# Mutations in a minibinder against a probable thymidylate kinase

The target is a probable thymidylate kinase from Archaea.

Target sequence: MERGKLIVIDGTDGAGKETQTKLLEERLNAEGIHVIKYSFPNYDSIYGKMISQYLQGDFGKSTEVHPKLASILYALDRGMVADEMTGHLESGHYILCDRYIESNIAYQQAKLPEKEREEFFKWLTDLEHNELRVPVSDAVLFLRVPVDISRTNMDNREELDGHEENQNYQQEVLRSYEALAKDSDKWTIIDCTNNGEMCSREEIHKEIYQAIQ

Starting binder sequence: DSSIYIRIIRIIIKIFSPFADEETYDILYEAYEKFQSNPPSGGAAEEVAKEALQAVFNYFQKFAEER

Modelled complex:
């Protein structure tokens, strides 16, 4: 039995990841591929509840919490299901993740000076992949949306978390995602806007699907 | 199975030991010893993990206050 693929839908807040993950799941299921979907963080987990506190500012401004401290919460949340995910892949099932390790890297390294990011990247990937046994992704679909447009999408919501409130931080996170995508062949940038407006969800889905062929 | 909790606690100790104050380290190490020498089961394993998580939470609060 051929091992399944782990596919990540990632990007900044307000990029439409939940919608696109659902569309891809539905399409792959319709093609007879058994798909297991994860959304990270799992806010109902023990560590997910701490992540909620971090985002609400219970530990101070979230953008000021040390990247290693904040990243371990997200890493531990994934660690709780690492063996389960591996079992699904070994059974030939596909996994779709709405955010994954790539979000942890992108958001937390954005808090660091450029010269410190490579060391942080190596430290965090060793923690997640080797210490916690979190499976390595096979493909990463980065939904790229300019900050001003993604902010408009978020402004239609009643509540923003500590990451979402800081537009300068969101811009640095976007740059962090772009740098990660540039350095890796498994990343595909999906440009979600045309002439300053969001593309239709069907157009974006088509590009996502094409990227995993 | 308590094996995921002992792995998590070991990793927390490895990562936090350079940063942890004595109180935080003692709580985490005590949790680790419980899993190593007399592994708890069922709800007792979850209670030990909650204690370790509370230590991490208290450390975050202390870290936030120091910045």
């Amino acid at each position: 039995m051929e091992r399944g693929k782990l596919i990540v839908i990632d990007g900044t807040d307000g990029a439409g990841k939940e919608t696109q993950t659902k569309l891809l799941e539905e399409r792959l299921n319709a093609e007879g591929i058994h798909v297991i979907k994860y959304s990270f963080p799992n806010y109902d987990s023990i560590y997910g509840k701490m992540i909620s506190q971090y985002l609400q500012g219970d530990f101070g401004k979230s953008t000021e919490v040390h990247p290693k401290l904040a990243s371990i919460l997200y890493a531990l949340d994934r660690g709780m299901v690492a063996d389960e995910m591996t079992g699904h892949l070994e059974s030939g099932h596909y996994i779709l993740c709405d955010r994954y390790i790539e979000s942890n890297i992108a958001y937390q390294q954005a808090k660091l000076p450029e010269k410190e990011r490579e060391e942080f990247f190596k430290w965090l990937t060793d923690l997640e992949h080797n210490e916690l046994r979190v499976p390595v992704s096979d493909a990463v679909l980065f939904l790229r949306v300019p900050v001003d447009i993604s902010r408009t999408n978020m402004d239609n919501r009643e509540e923003l978390d500590g990451h979402e409130e800081n537009q300068n931080y969101q811009q640095e996170v976007l740059r962090s995602y772009e740098a990660l995508a540039k350095d890796s062949d498994k990343w595909t940038i999906i440009d979600c806007t045309n002439n300053g407006e969001m593309c239709s969800r069907e157009e974006i889905h088509k590009e996502i699907y094409q990227a995993i062929q | 199975d308590s094996s995921i909790y002992i792995r998590i606690i070991r990793i927390i100790i490895k990562i936090f030991s350079p940063f942890a104050d004595e109180e935080t380290y003692d709580i985490l190490y005590e949790a680790y010893e419980k899993f190593q020498s007399n592994p708890p089961s069922g709800g007792a394993a979850e209670e030990v993990a909650k204690e370790a998580l509370q230590a991490v939470f208290n450390y975050f609060q202390k870290f936030a206050e120091e910045r």

All structures and outcomes here are computed rather than measured, with each design assessed at its predicted interface.

## Trial 1

The binder mutations p.Val56Phe/p.Phe60Met are disfavored by the calculation. Originally, binder Phe60 rests against target Leu69 and binder Val56 has no stable partner. The mutant cannot be placed reliably on the target, so contacts cannot explain the loss. The starting sequence remains the working design.

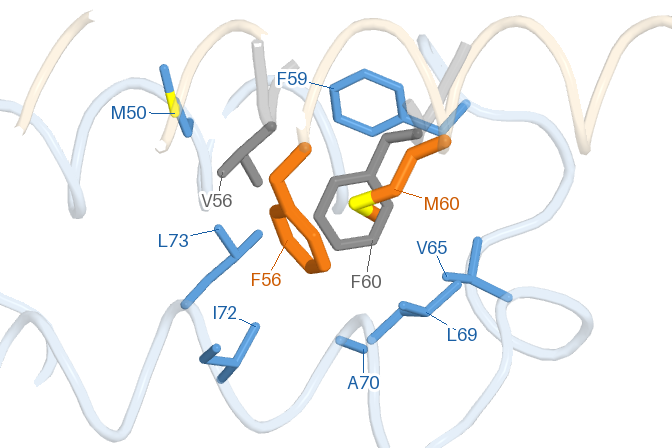
Binder p.Val56Phe/p.Phe60Met near target Phe59, Leu69 and Ile72, with old side chains gray, new ones orange and target residues blue. The close-ups each come from a single predicted structure, whose polar contacts are dashed; the text follows the consensus of the predictions, so the two can differ.

## Trial 2

With p.Ile15Arg/p.Leu53Met, predicted binding is improved, and both mutations enter the working design. In binder helix 1, Arg15 gives up isoleucine's contact with target Ile72 but keeps target Trp123 and Leu127. It adds a hydrogen bond to that tryptophan's backbone and salt bridges to target Asp126 and Glu131. Arginine's hydrocarbon stem and charged tip plausibly suit this acid-edged hydrophobic patch. In helix 3, binder Met53 retains target Tyr47 and Met50 and also reaches Ile72 and Leu73. Either mutation could drive the gain.

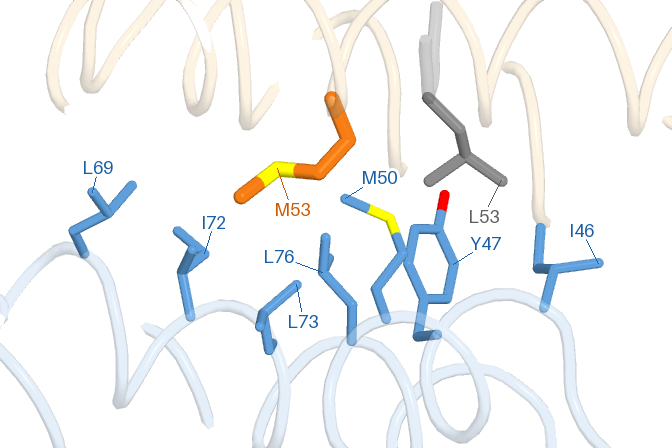
Binder p.Leu53Met among target Tyr47, Met50, Ile72 and Leu73.

## Trial 3

The pair p.Ile11Leu/p.Val56Ile comes out behind in the prediction and is dropped. Binder Leu11 meets target Leu127, Glu131 and Leu132 as isoleucine does, and binder Ile56 sits more fully against target Leu69. However, binder Lys14 stops touching target Glu131. Altered branching at position 11 may disturb the local fit, though the contacts offer little explanation.

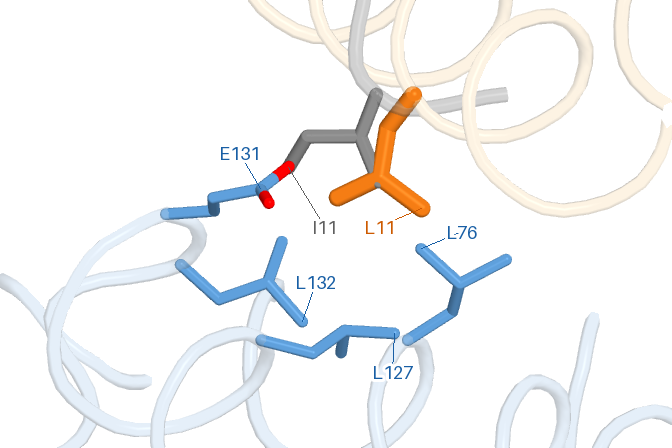
Binder p.Ile11Leu beside target Leu127, Glu131 and Leu132.

## Trial 4

Introducing p.Ile11His/p.Gln54Phe brings a large predicted loss, and neither is kept. No dependable binding arrangement emerges. Since binder Gln54 only grazes target Met50, a plausible cause is polar histidine replacing binder Ile11 against target Leu127 and Leu132.

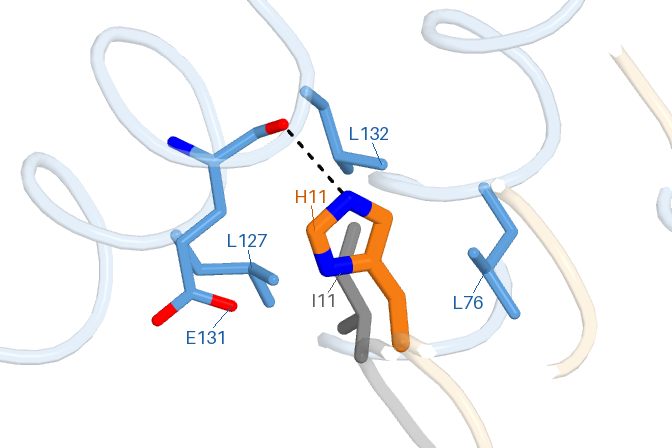
Binder p.Ile11His with target Leu76, Leu127, Glu131 and Leu132.

## Trial 5

The calculation favors p.Ala20Leu/p.Phe60Leu, and both are carried forward. Binder Leu60 keeps phenylalanine's contact with target Leu69 and adds target Phe59, suggesting that a smaller nonpolar group fits well here. Binder loop position 20 makes no lasting contact in either form. Elsewhere, binder Arg10 gains a salt bridge to target Glu131, binder Lys14 loses its packing against that glutamate, and binder Phe16 reaches target Lys68 and Trp123.

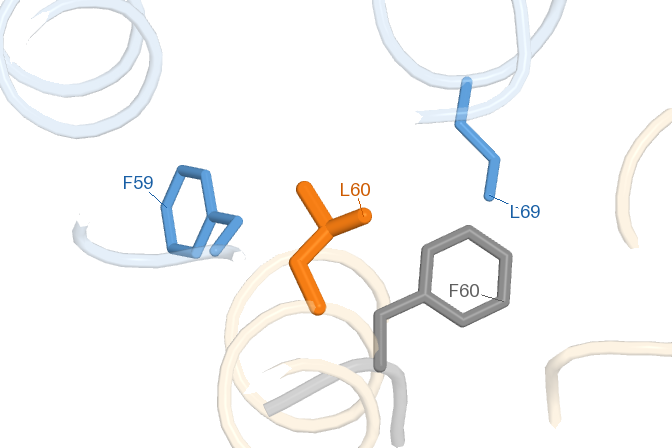
Binder p.Phe60Leu near target Phe59 and Leu69, with the old binder superimposed on the new pose.

## Trial 6

The set p.Ile27Lys/p.Gln36Lys/p.Lys50Arg/p.Phe57Ile is computed to be favorable and joins the working design. Binder Arg50 lies against target Ile46, where lysine has no steady contact. Binder Ile57 preserves phenylalanine's contacts with target Met50 and Phe59, while the new helix 2 lysines do not engage the target. Arginine's added contact may help, but its effect is not isolated.

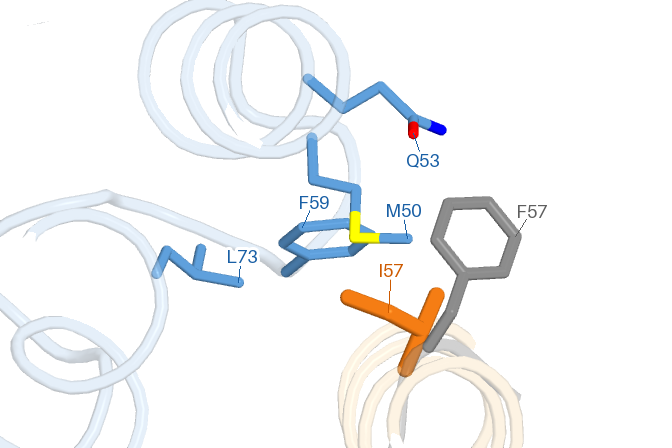
Binder p.Phe57Ile beside target Met50, Gln53, Phe59 and Leu73.

## Trial 7

For p.Arg15Lys/p.Phe16Asn/p.Phe19Ile/p.Leu60Lys, predicted binding is sharply reduced, and the working design stands. Binder Lys15 keeps arginine's salt bridges but lacks the backbone hydrogen bond to target Trp123. Binder Asn16 merely brushes target Leu69 and Ile72, whereas phenylalanine also covers target Lys68 and Trp123. Binder position 19 loses target Leu69, and binder position 60 loses target Phe59. Weaker hydrophobic packing probably contributes.

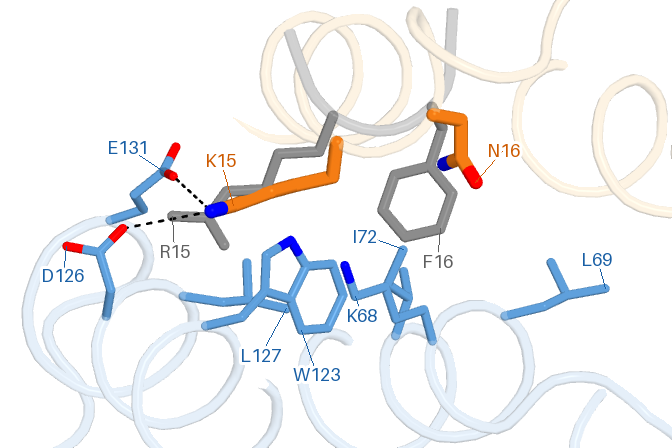
Binder p.Arg15Lys/p.Phe16Asn with target Leu69, Ile72, Trp123, Asp126 and Glu131.

## Trial 8

The combination p.Arg7Asn/p.Leu60Met yields a predicted gain and is adopted. Binder Arg7 pairs with target Asp83 but lies near the positive target Arg133. Neutral asparagine instead hydrogen-bonds to the target Glu131 backbone, possibly relieving repulsion. Binder Met60 keeps target Leu69 and exchanges Phe59 for His66, while binder Gln61 gains a hydrogen bond to the target Asp58 backbone. Methionine at position 60 is thus tolerated here, suggesting that the trial 1 loss reflects binder Phe56 or the earlier sequence context.

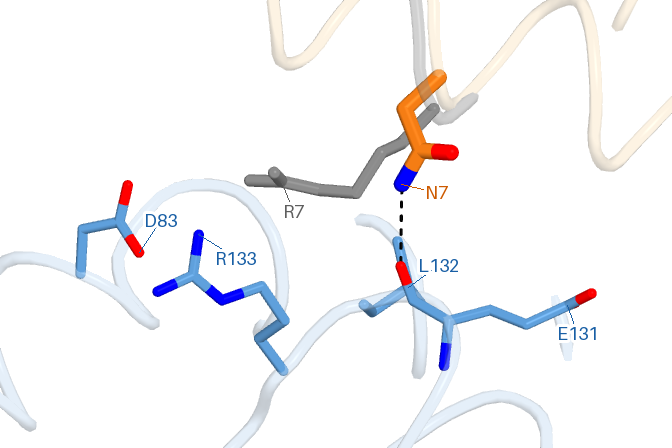
Binder p.Arg7Asn near target Asp83, Glu131 and Arg133.

## Trial 9

The mutations p.Ile4Thr/p.Ile11Leu/p.Lys14Ala/p.Ala64Leu are strongly disfavored by the calculation and are discarded. They alter binder Ile4, which touches target Met80, and binder Ile11, and they remove the charge that links binder Lys14 to target Glu131. The mutant's placement is too uncertain to show which change matters.

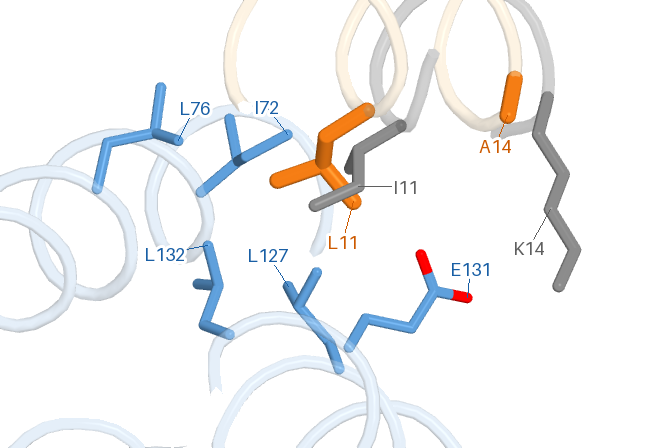
Binder p.Ile11Leu/p.Lys14Ala beside target Leu127, Glu131 and Leu132.

## Trial 10

After p.Ile4Lys/p.Phe19Val, predicted binding is essentially unchanged, so the working design is retained. Binder Lys4 still touches target Met80 and adds a hydrogen bond to its backbone, while binder Val19 skims target Leu69. Binder Met60 shifts from target His66 to Phe59, and binder Gln61 loses its hydrogen bond. These gains and losses may cancel.

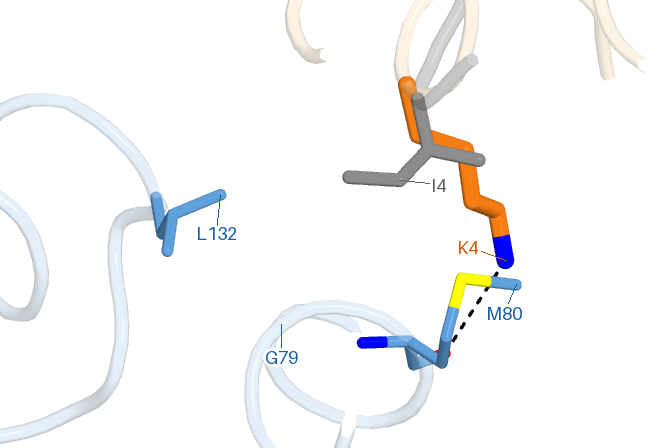
Binder p.Ile4Lys with target Gly79, Met80 and Leu132.

## Trial 11

The p.Arg10Phe/p.Arg15Asn variant comes out far behind in the prediction and is set aside. Binder Phe10 offers no contact in place of the salt bridge to target Glu131. Binder Asn15 hydrogen-bonds to target Trp123 but no longer reaches Asp126, Leu127 or Glu131. Withdrawing positive charge from this acidic patch is a likely cause.

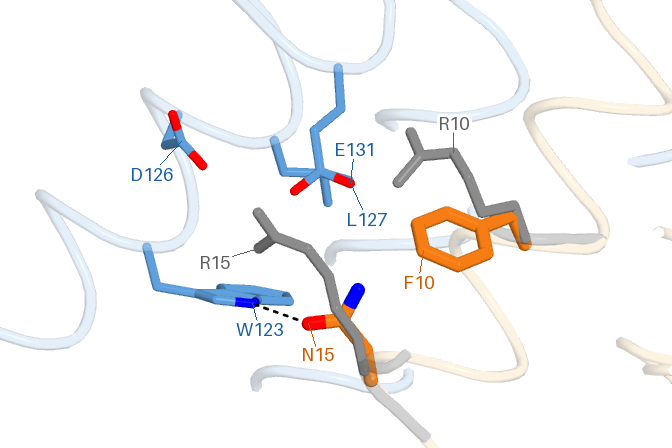
Binder p.Arg10Phe/p.Arg15Asn near target Trp123, Asp126, Leu127 and Glu131.

## Trial 12

Together, p.Asp1Ser/p.Ile11Ala/p.Arg15Val/p.Ala64Ile are computed to be highly unfavorable and are not kept. No trustworthy complex is predicted. Binder positions 1 and 64 lack stable contacts beforehand, so the likelier causes are a smaller side chain facing target Leu127 and Leu132 and the removal of binder Arg15's polar interactions.

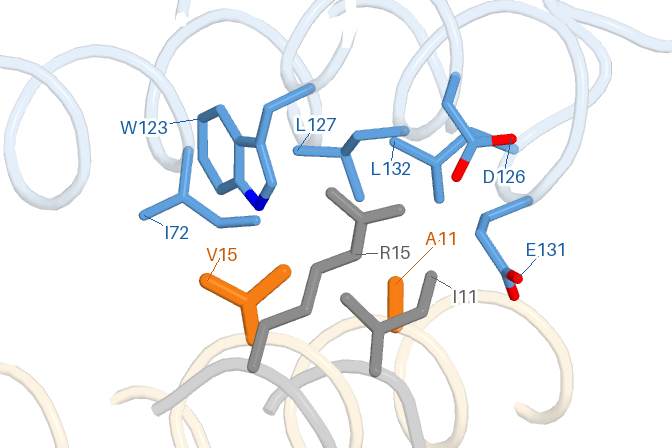
Binder p.Ile11Ala/p.Arg15Val among target Trp123, Asp126, Leu127, Glu131 and Leu132.

## Trial 13

Applying p.Tyr5Trp/p.Arg15Glu/p.Arg50Lys/p.Ala64Gly produces a large predicted loss, leaving the working design as it is. Binder Trp5 and Lys50 preserve contact with target Met80 and Ile46, respectively. Binder Glu15 forms a salt bridge with target Lys68 and a hydrogen bond with Trp123, but loses target Asp126, Leu127 and Glu131. The new pairing apparently fails to offset reversing the charge beside these acids.

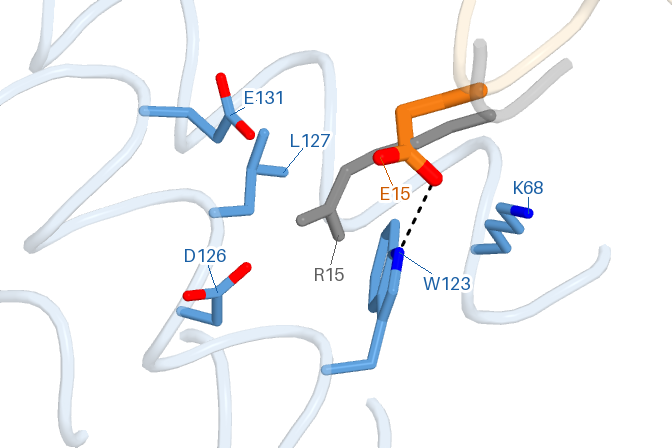
Binder p.Arg15Glu with target Lys68, Trp123, Asp126 and Glu131.

## Trial 14

With p.Arg10Lys/p.Ile11Leu/p.Phe16Tyr/p.Ile57Phe, predicted binding is greatly reduced, and the set is dropped. Binder Lys10 lacks arginine's salt bridge to target Glu131, and binder Leu11 also loses contact with that residue. Binder Tyr16 adds a hydrogen bond to the target Lys68 backbone, and binder Phe57 adds target Met50 and Leu73. The losses around the glutamate may outweigh these additions.

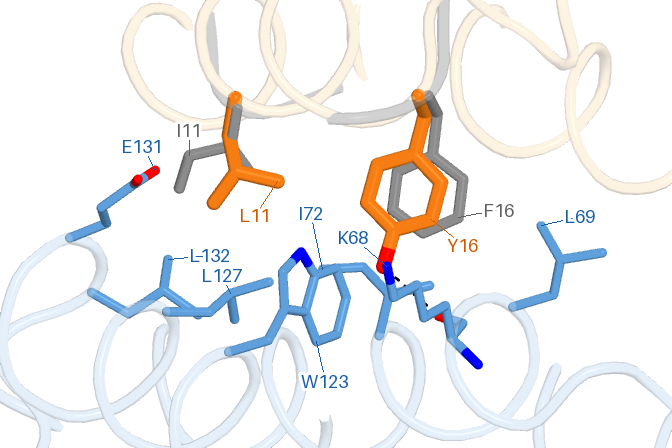
Binder p.Ile11Leu/p.Phe16Tyr beside target Lys68, Ile72, Trp123, Leu127 and Glu131.

## Trial 15

The pair p.Asn7Arg/p.Ile11Val is computed to be unfavorable and is not adopted. Binder Arg7 regains its salt bridge to target Asp83, but again approaches target Arg133 and forfeits the backbone hydrogen bond to target Glu131. Binder Val11 keeps isoleucine's partners with less bulk, and binder Gln61 loses its hydrogen bond. Repulsion at position 7 would agree with trial 8, although valine may also contribute.

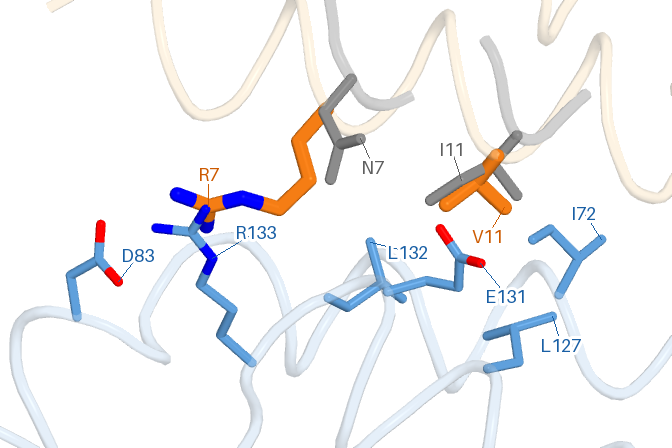
Binder p.Asn7Arg/p.Ile11Val near target Asp83, Glu131, Leu132 and Arg133.

## Final design

The working design from trial 8 is the best overall and comes out far ahead of the start in the prediction. It carries p.Arg7Asn/p.Ile15Arg/p.Ala20Leu/p.Ile27Lys/p.Gln36Lys/p.Lys50Arg/p.Leu53Met/p.Phe57Ile/p.Phe60Met.

Final binder sequence: DSSIYINIIRIIIKRFSPFLDEETYDKLYEAYEKFKSNPPSGGAAEEVAREAMQAVINYMQKFAEER

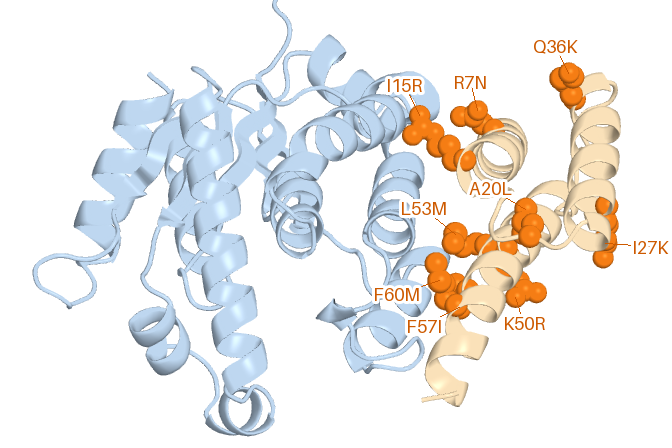
The final complex, with the target pale blue, the binder pale orange and side chains that differ from the start as orange spheres.

## What the target wants from a binder

Because every trial combines mutations, preferences at single positions are inferences. In binder helix 1, the predictions favor a hydrophobic face bordered by positive charge. Binder Ile8, Ile11 and Phe16 cover target Tyr47, Ile72, Leu76, Trp123, Leu127 and Leu132. Binder Arg10, Lys14 and Arg15 surround target Glu131, with Arg15 also engaging target Asp126 and the Trp123 backbone. Neutral binder Asn7 is preferred near target Arg133.

In helix 3, the predictions favor nonaromatic hydrophobic side chains: binder Met53 against target Tyr47, Met50, Ile72 and Leu73, binder Ile57 against target Phe59, and binder Met60 against target His66 and Leu69.

The binder changes to avoid are those seen only in disfavored designs: replacing Ile11, even with leucine or valine, replacing Arg10 or Arg15, even with lysine, making position 16 more polar, and enlarging Val56.